Editing a nanobody against the distal tail protein Dit

The target was the distal tail protein Dit from an unclassified Clostridium. Its site combined β-strands with neighboring loops.

Target sequence: MKATSIIFNNRDSVEDFGLYLAESPSIPLSIEETESIVVEGRSGTLTRKLGTYKDKKIRCKFRLLSKEDFTRKVDRIIEWLNIIEDSDLIFEFDNEVKYKVKVVNCSEDIQKQLNFYGDFDVEFVCDPFKYPIYNDIITTNQKNTVLYNNGTYKSEPYIKMIGSGNITISVNGKTTIINNVSEYIELDSMYFLCKKGLTNEMLKMNGDFPIFEVGNNTISITGNVTSVEINMRTRFL

Starting nanobody: EVQLVESGGGLVQAGGSLRLSCVASGINFRYAVQAWYRQPPGNERDWVATINDGDPFYADSVKGRFTVSRDNAKNTLYLQMNSLEPEDTATYYCWDQGYNIWGQGTLVTVSS

A model of the two together, with the target as the first chain:
Amino acid sequence: MKATSIIFNNRDSVEDFGLYLAESPSIPLSIEETESIVVEGRSGTLTRKLGTYKDKKIRCKFRLLSKEDFTRKVDRIIEWLNIIEDSDLIFEFDNEVKYKVKVVNCSEDIQKQLNFYGDFDVEFVCDPFKYPIYNDIITTNQKNTVLYNNGTYKSEPYIKMIGSGNITISVNGKTTIINNVSEYIELDSMYFLCKKGLTNEMLKMNGDFPIFEVGNNTISITGNVTSVEINMRTRFL
Amino acid sequence: EVQLVESGGGLVQAGGSLRLSCVASGINFRYAVQAWYRQPPGNERDWVATINDGDPFYADSVKGRFTVSRDNAKNTLYLQMNSLEPEDTATYYCWDQGYNIWGQGTLVTVSS
């Protein structure tokens, strides 16, 4: 049977470190955050959904293929797991998506655990969503298009429009107007930014930030626009 | 070296049928979203149909007449066009949304 690997931070656990998964990891469901509201005179509580999700913790149990050069291997493993920025995690059994890992927890001495137990545990603290491994950025000169969100949840796209003057973008009939555009304008629905590079342009914007619903999204742009760049930011629960 | 190649276009009388094919190389259709677009002479490229994992979606102008399908084993996208009208005359393009790549197109001409 082939040793099962992961890809983390663009490195293969088996090929680069001789580490393999001892068992299939348990991947928890993504749970929407809620608020319990007590209503005076009513038994029980009402639940308000907050539209946000808790981070997902995924524990992986690793074993070494060989203890040859053990101390050096452990040092390399520690360096690999000591991330300084968000890093991509890809499982072989679900290799068309990736998790965005924010924190790696190893609470005990990896060398001692491997010597004493033959394995060690790593906890990856991830965004609640999975993301596609393929290029999710579309550049087009089409002002009227249909983009399909094949995720399992609505996405918060980034949209850059090359153009000038008053520009209108409609997504599924919901209209956003940006006045007096010069050269280009950027709409970032994840961070609620209307900007041009480092310049805040929120005062030029009228309407809501675009949201891509699951399924077909009809996009219509009017105004002097020659090119549109869309990062779909597709995501899966 | 990702490539999409359409075929099956041609001249057909109104009321007739055609089946278009789009064969992919260098990508795997089963993990992506594909669409058909068409560009009538002198006009902009219009959306026709989209397929994701067997779930089809159609522009209003083609609902009930066109059927999009995908054969994952052959890495091929199909568009079955029935009850063709002169307004369906266009160059038809295959598009893979994930890779944002277009085929070269295949011309369909519907005569009255």
């Amino acid at each position: 049977m082939k040793a099962t690997s992961i890809i983390f931070n663009n490195r293969d656990s088996v090929e680069d470190f001789g580490l393999y998964l001892a068992e299939s990891p348990s991947i928890p469901l993504s749970i929407e955050e809620t608020e319990s509201i007590v209503v005076e005179g009513r038994s029980g509580t009402l639940t308000r959904k907050l539209g946000t999700y808790k981070d997902k913790k995924i524990r992986c149990k690793f074993r070494l293929l060989s203890k040859e050069d053990f101390t050096r291997k452990v040092d390399r493993i520690i360096e690999w797991l000591n991330i300084i920025e968000d890093s991509d995690l890809i499982f072989e059994f679900d290799n068309e998506v990736k998790y965005k890992v924010k924190v790696v927890n190893c609470s005990e001495d990896i060398q001692k655990q491997l010597n004493f137990y033959g394995d060690f545990d790593v906890e990856f603290v991830c965004d609640p969503f999975k993301y596609p491994i393929y290029n999710d950025i579309i550049t087009t000169n089409q002002k009227n298009t249909v983009l399909y969100n094949n995720g399992t949840y609505k996405s918060e796209p980034y949209i850059k429009m090359i153009g000038s003057g008053n520009i209108t973008i409609s997504v599924n009939g919901k209209t956003t107007i940006i006045n007096n555009v010069s050269e280009y304008i950027e709409l970032d629905s994840m961070y609620f930014l209307c900007k041009k590079g480092l310049t805040n342009e929120m005062l030029k914007m009228n309407g809501d930030f675009p949201i891509f619903e699951v399924g077909n999204n009809t996009i219509s742009i009017t105004g002097n626009v020659t090119s549109v760049e869309i990062n779909m930011r597709t995501r899966f629960l | 070296e990702v490539q999409l190649v359409e075929s099956g276009g041609g001249l057909v009388q109104a009321g007739g049928s055609l089946r278009l094919s789009c064969v992919a190389s260098g990508i795997n259709f089963r993990y992506a979203v594909q669409a058909w677009y068409r560009q009538p002479p002198g006009n902009e490229r219009d959306w026709v149909a989209t397929i994701n994992d067997g779930d089809p979606f159609y522009a209003d102008s083609v609902k009930g007449r066109f059927t999009v399908s995908r054969d994952n084993a052959k890495n091929t996208l199909y568009l079955q066009m029935n009850s063709l009208e002169p307004e369906d005359t266009a160059t038809y393009y295959c598009w893979d949304q994930g890779y944002n790549i277009w085929g070269q197109g295949t011309l369909v001409t519907v005569s009255s």

Residues are numbered sequentially along each chain, not by an antibody scheme. All structures were computed, and every statement about binding is a prediction drawn from a modeled interface, not a measurement. Each mutant was made from the best design so far, the incumbent, and compared with it.

The first edit was V33→W in CDR1. Relative to the incumbent, it was predicted to strongly disfavor complex formation. V33 had rested against target Y148 and N150, whereas the mutant could not be placed reliably. The indole was probably too large for that space.

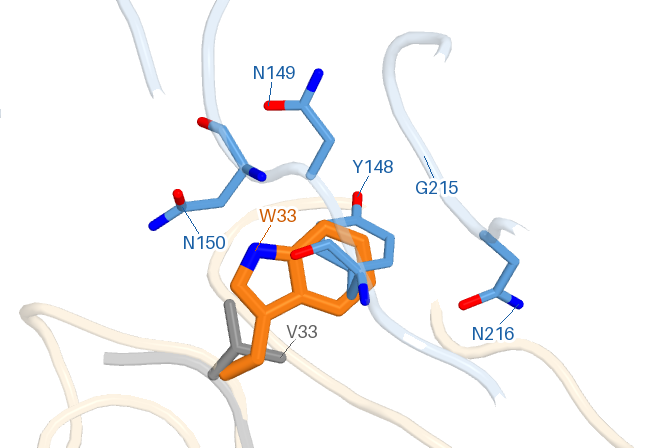
V33→W overlaid on the earlier pose near target Y148 and N150, with the old side chain gray, the new one orange and target residues blue. Dashes in these pictures mark polar contacts in a single prediction; the text follows the consensus of the predictions, so the two can differ.

All told, the N100→E mutant, in CDR3, was predicted to bind far more weakly. N100 had touched target I138 and hydrogen-bonded to the T139 backbone. No dependable pose emerged, perhaps because glutamate is longer and its side chain cannot donate a hydrogen bond.

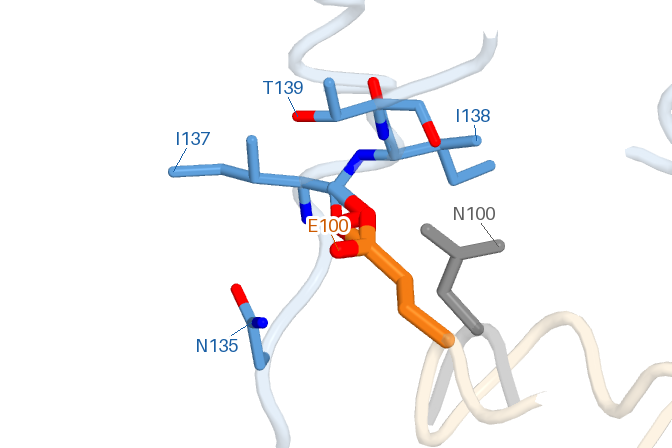
N100→E beside target I138 and T139.

As a result of N100→W, predicted affinity decreased. The pose was again uncertain, but a bulky ring would plausibly struggle to reproduce the small amide's bond to target T139.

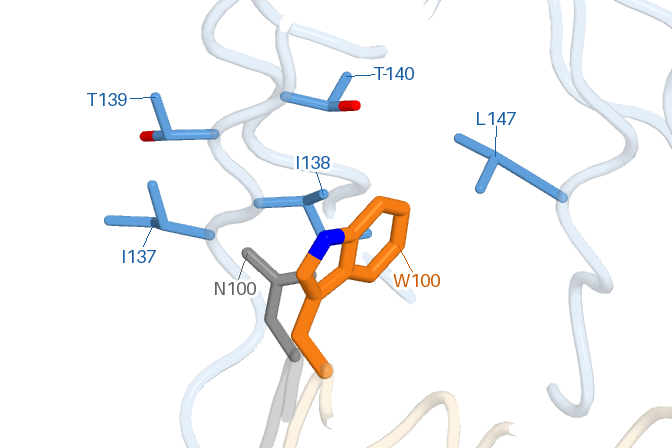
N100→W beside target I138, T139 and T140.

The paired CDR2 edits N52→F and F57→A were predicted to favor complex formation, and both were kept. F52 retained asparagine's contact with target Y148 and added N150, while A57 gave up Y148 and only grazed N216. Elsewhere, binder N28 gained a hydrogen bond to target E96, and binder R30 a salt bridge to target D94. Neither edit could be credited alone.

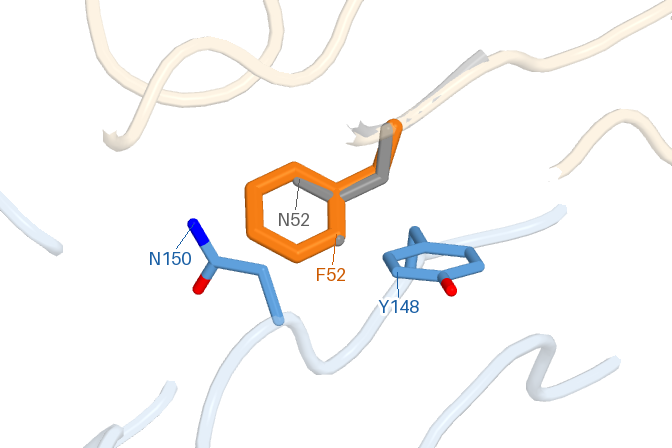
N52→F beside target Y148 and N150.

The Q97→M mutant, in CDR3, was expected to bind far more weakly. Q97 had lain against target I138, L147 and Y148 while hydrogen-bonding to the Y148 backbone. Methionine has similar length but no amide, which may explain why no convincing pose was found.

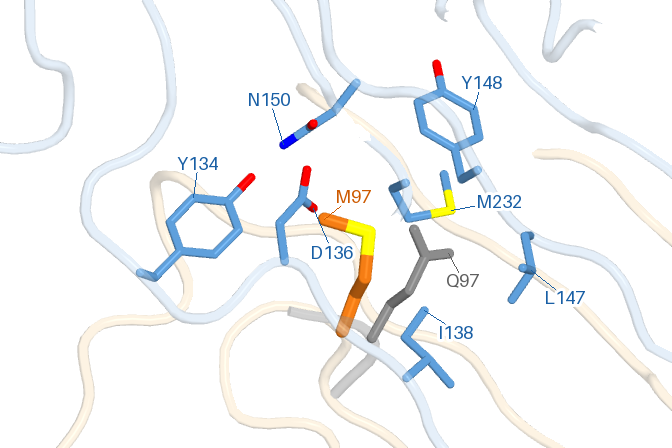
Q97→M overlaid on the earlier pose near target I138, L147 and Y148.

With V33→L, predicted affinity fell sharply. Valine's fit against target Y148 and N150 gave way to an uncertain pose, suggesting that even a modestly longer hydrophobic side chain was hard to accommodate.

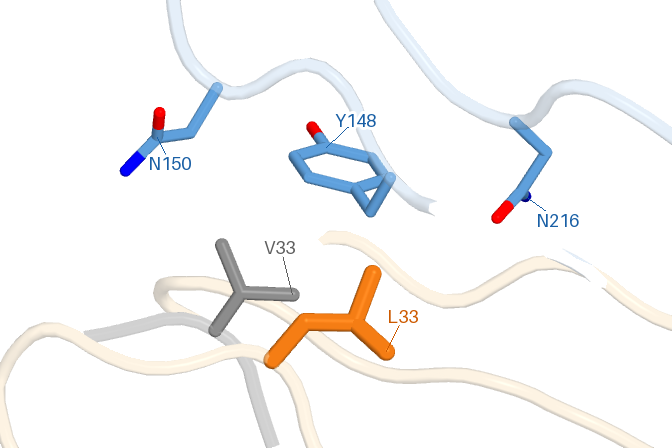
V33→L beside target Y148, N150 and N216.

Together, T50→L and F52→R in CDR2 were predicted to strongly disfavor complex formation. Both original residues had contacted target Y148, and the mutant had no trustworthy pose. Added bulk at 50, new charge at 52 or both could have disturbed the packing around that ring.

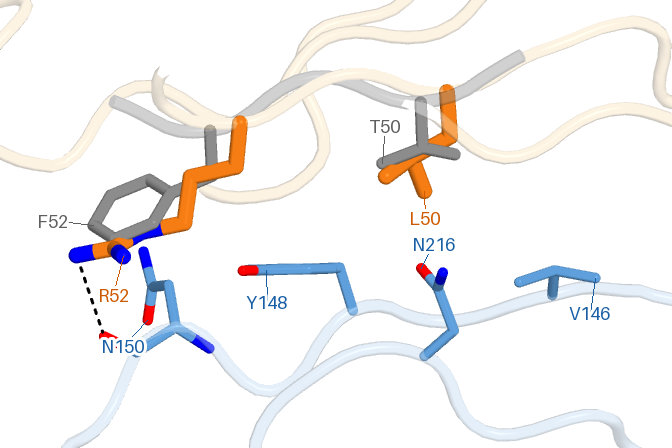
T50→L and F52→R near target V146, Y148 and N150.

All told, the R30→N mutant, in CDR1, was predicted to bind more strongly, and it became the incumbent. The salt bridge to target D94 disappeared, and N30 found no steady partner. Binder N28 and Y31 also lost their contacts with target E96, while framework R45 gained one with target Q142. These contacts did not readily explain the improvement.

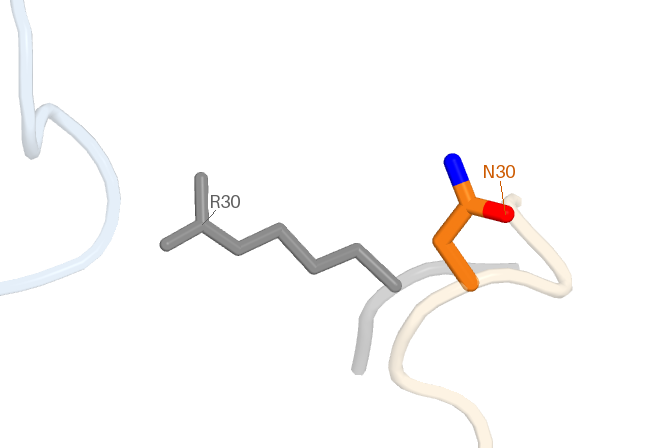
R30→N with the old binder overlaid on the new pose and no target residue close enough to draw.

As a result of N100→F, computed affinity dropped steeply. No reliable pose was obtained. A phenyl ring cannot replace asparagine's hydrogen bond to the target T139 backbone, a likely cause of the loss.

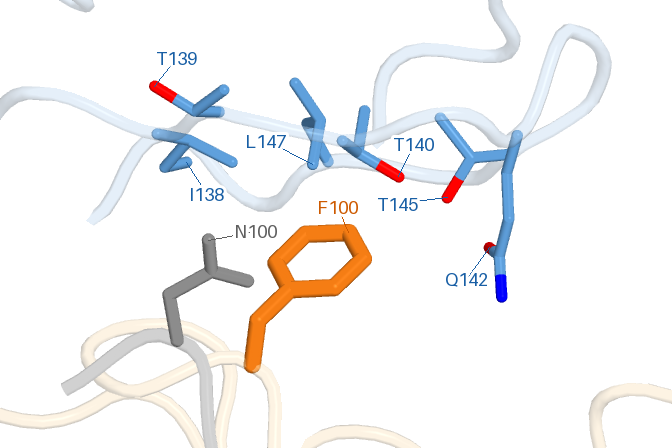
N100→F beside target I138, T139 and T140.

Relative to the incumbent, A57→Q in CDR2 seemed to leave modeled complex formation unaffected, so alanine stayed. Glutamine made fuller contact with target N216, and binder Y31 gained contacts with target E96, Y134 and N150, while binder R45 lost target Q142. Filling this space apparently offered little net benefit.

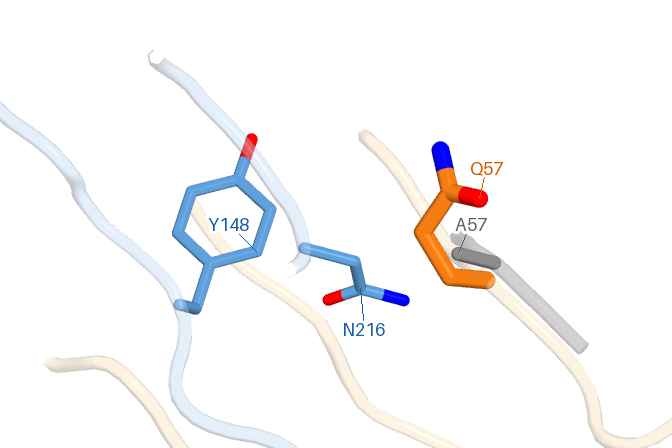
A57→Q beside target Y148 and N216.

The G98→R mutant, in CDR3, was predicted to bind more strongly and was carried forward. Glycine had only brushed target N135. Arginine formed a salt bridge with target E96, lay against Y134 and bonded through its backbone to N135. Binder N28 and Y31 also regained target E96, and Y31 hydrogen-bonded to target D94. A long, positive side chain appeared well suited to this acidic and aromatic patch.

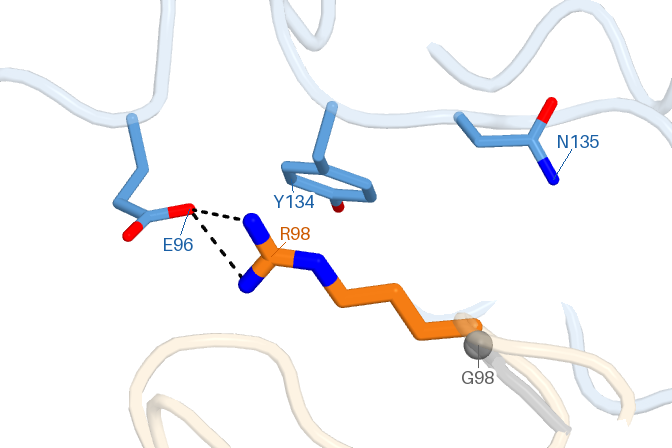
G98→R beside target E96, Y134 and N135.

After Y31→M in CDR1, predicted affinity held, and the incumbent remained. Tyrosine had hydrogen-bonded to target D94, contacted E96, V97, Y134 and F236, and bonded through its backbone to N150. Methionine merely skimmed target N150, and binder V33 lost its contact there. The contacts left unexplained why so much could be shed without cost.

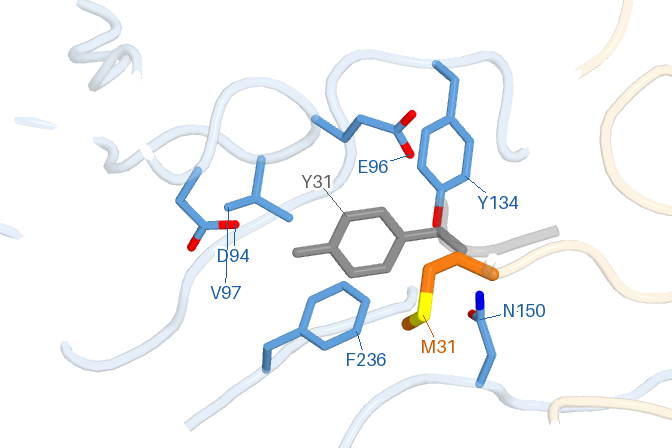
Y31→M among target D94, E96, V97, Y134 and F236.

Relative to the incumbent, N100→Y was predicted to disfavor complex formation. Tyrosine spread across target I138, T139 and T140 and hydrogen-bonded to T140, but the bond to the T139 backbone was gone. Like the other replacements here, it suggested that this bond mattered more than added surface.

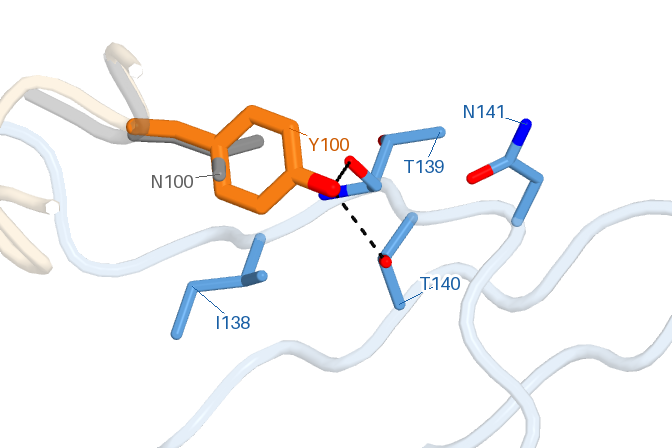
N100→Y beside target I138, T139 and T140.

All told, the N28→H mutant, in CDR1, was expected to bind no differently and was set aside. Histidine still touched target E96 but lacked asparagine's hydrogen bond, while framework W47 gained contact with target N216. The bond was apparently minor, or its loss was offset.

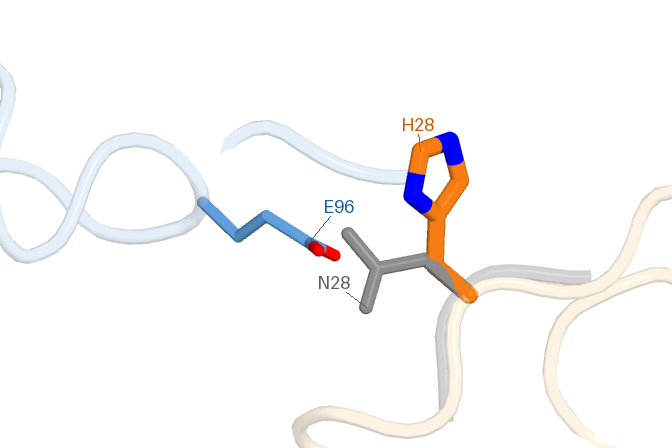
N28→H beside target E96.

As a result of F52→G, predicted affinity increased, and the edit was kept. Glycine scarcely reached target Y148 and N150, where the ring had rested, but neighboring binder D53 now bonded to N150 through both backbone and side chain. Binder W47 gained target N216, while binder Y37, R45 and W95 lost contacts with target V146, Q142 and L147, respectively. Removing the side chain may have let CDR2 settle more favorably against the target.

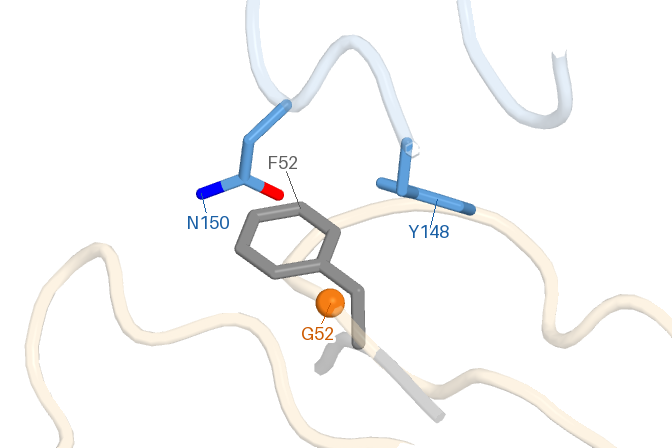
F52→G beside target Y148 and N150.

D53→R in CDR2 was predicted to leave complex formation about the same, so aspartate stayed. Arginine preserved the packing and backbone bond with target N150 but lost the side-chain bond, and binder N28 lost its bond to target E96. Tolerance of a charge reversal suggested that position 53 worked mainly through its backbone.

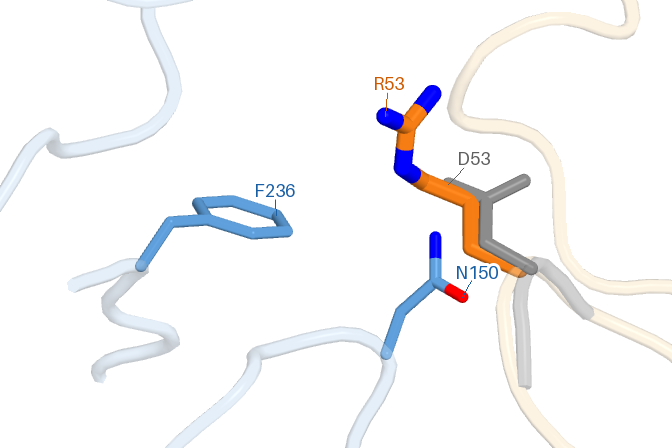
D53→R beside target N150 and F236.

The mutant combining V33→I and R98→L was predicted to bind far more weakly. I33 still contacted target Y148 and N150. L98 kept target Y134 but lost the E96 salt bridge and the bond to N135, and binder Y31 lost contacts with target D94, V97 and Y134. Gains at binder Y37, D53 and W95 did not compensate. The missing charge was a plausible cause, although neither edit was tested alone.

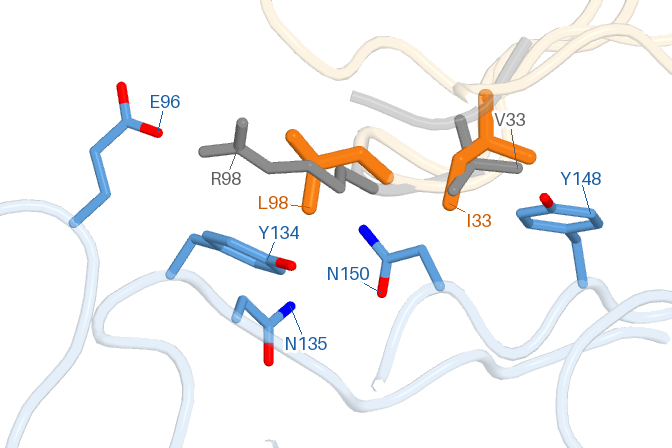
V33→I and R98→L near target E96, Y134, N135, Y148 and N150.

The best design overall carried R30→N, N52→G (by way of phenylalanine), F57→A and G98→R. It was predicted to bind far better than the start, with a confidently modeled interface.

Final nanobody: EVQLVESGGGLVQAGGSLRLSCVASGINFNYAVQAWYRQPPGNERDWVATIGDGDPAYADSVKGRFTVSRDNAKNTLYLQMNSLEPEDTATYYCWDQRYNIWGQGTLVTVSS

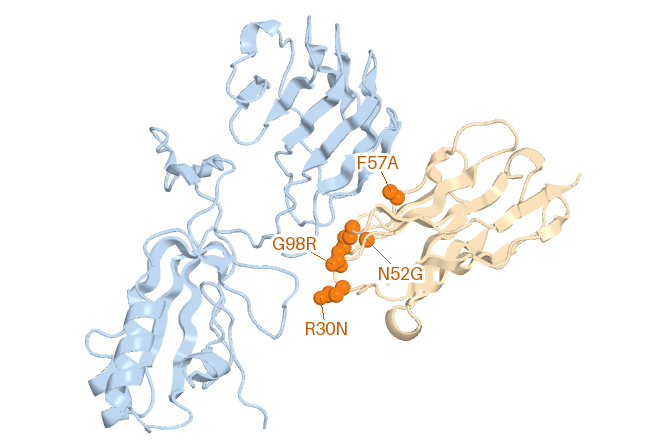
The final complex, with the target pale blue, the binder pale orange and side chains that differ from the start as orange spheres.

The predictions favored a binder that surrounded target Y148 with compact residues and met the target's backbone with amides. That meant keeping binder V33 and T50 against the ring, Q97 bonded to the backbone of target Y148, and N100 bonded to that of target T139. They also favored arginine at binder position 98, facing target E96 and Y134, and glycine at 52, with the adjacent backbone reaching target N150.

Binder positions 28, 31, 53 and 57 tolerated the replacements tried, and position 30 did better with asparagine than arginine. The predictions argued against leucine or tryptophan at 33, methionine at 97, and acidic or aromatic residues at 100. Extra bulk at 50, arginine at 52, isoleucine at 33 and loss of the charge at 98 were also suspect, though each was seen only alongside another edit.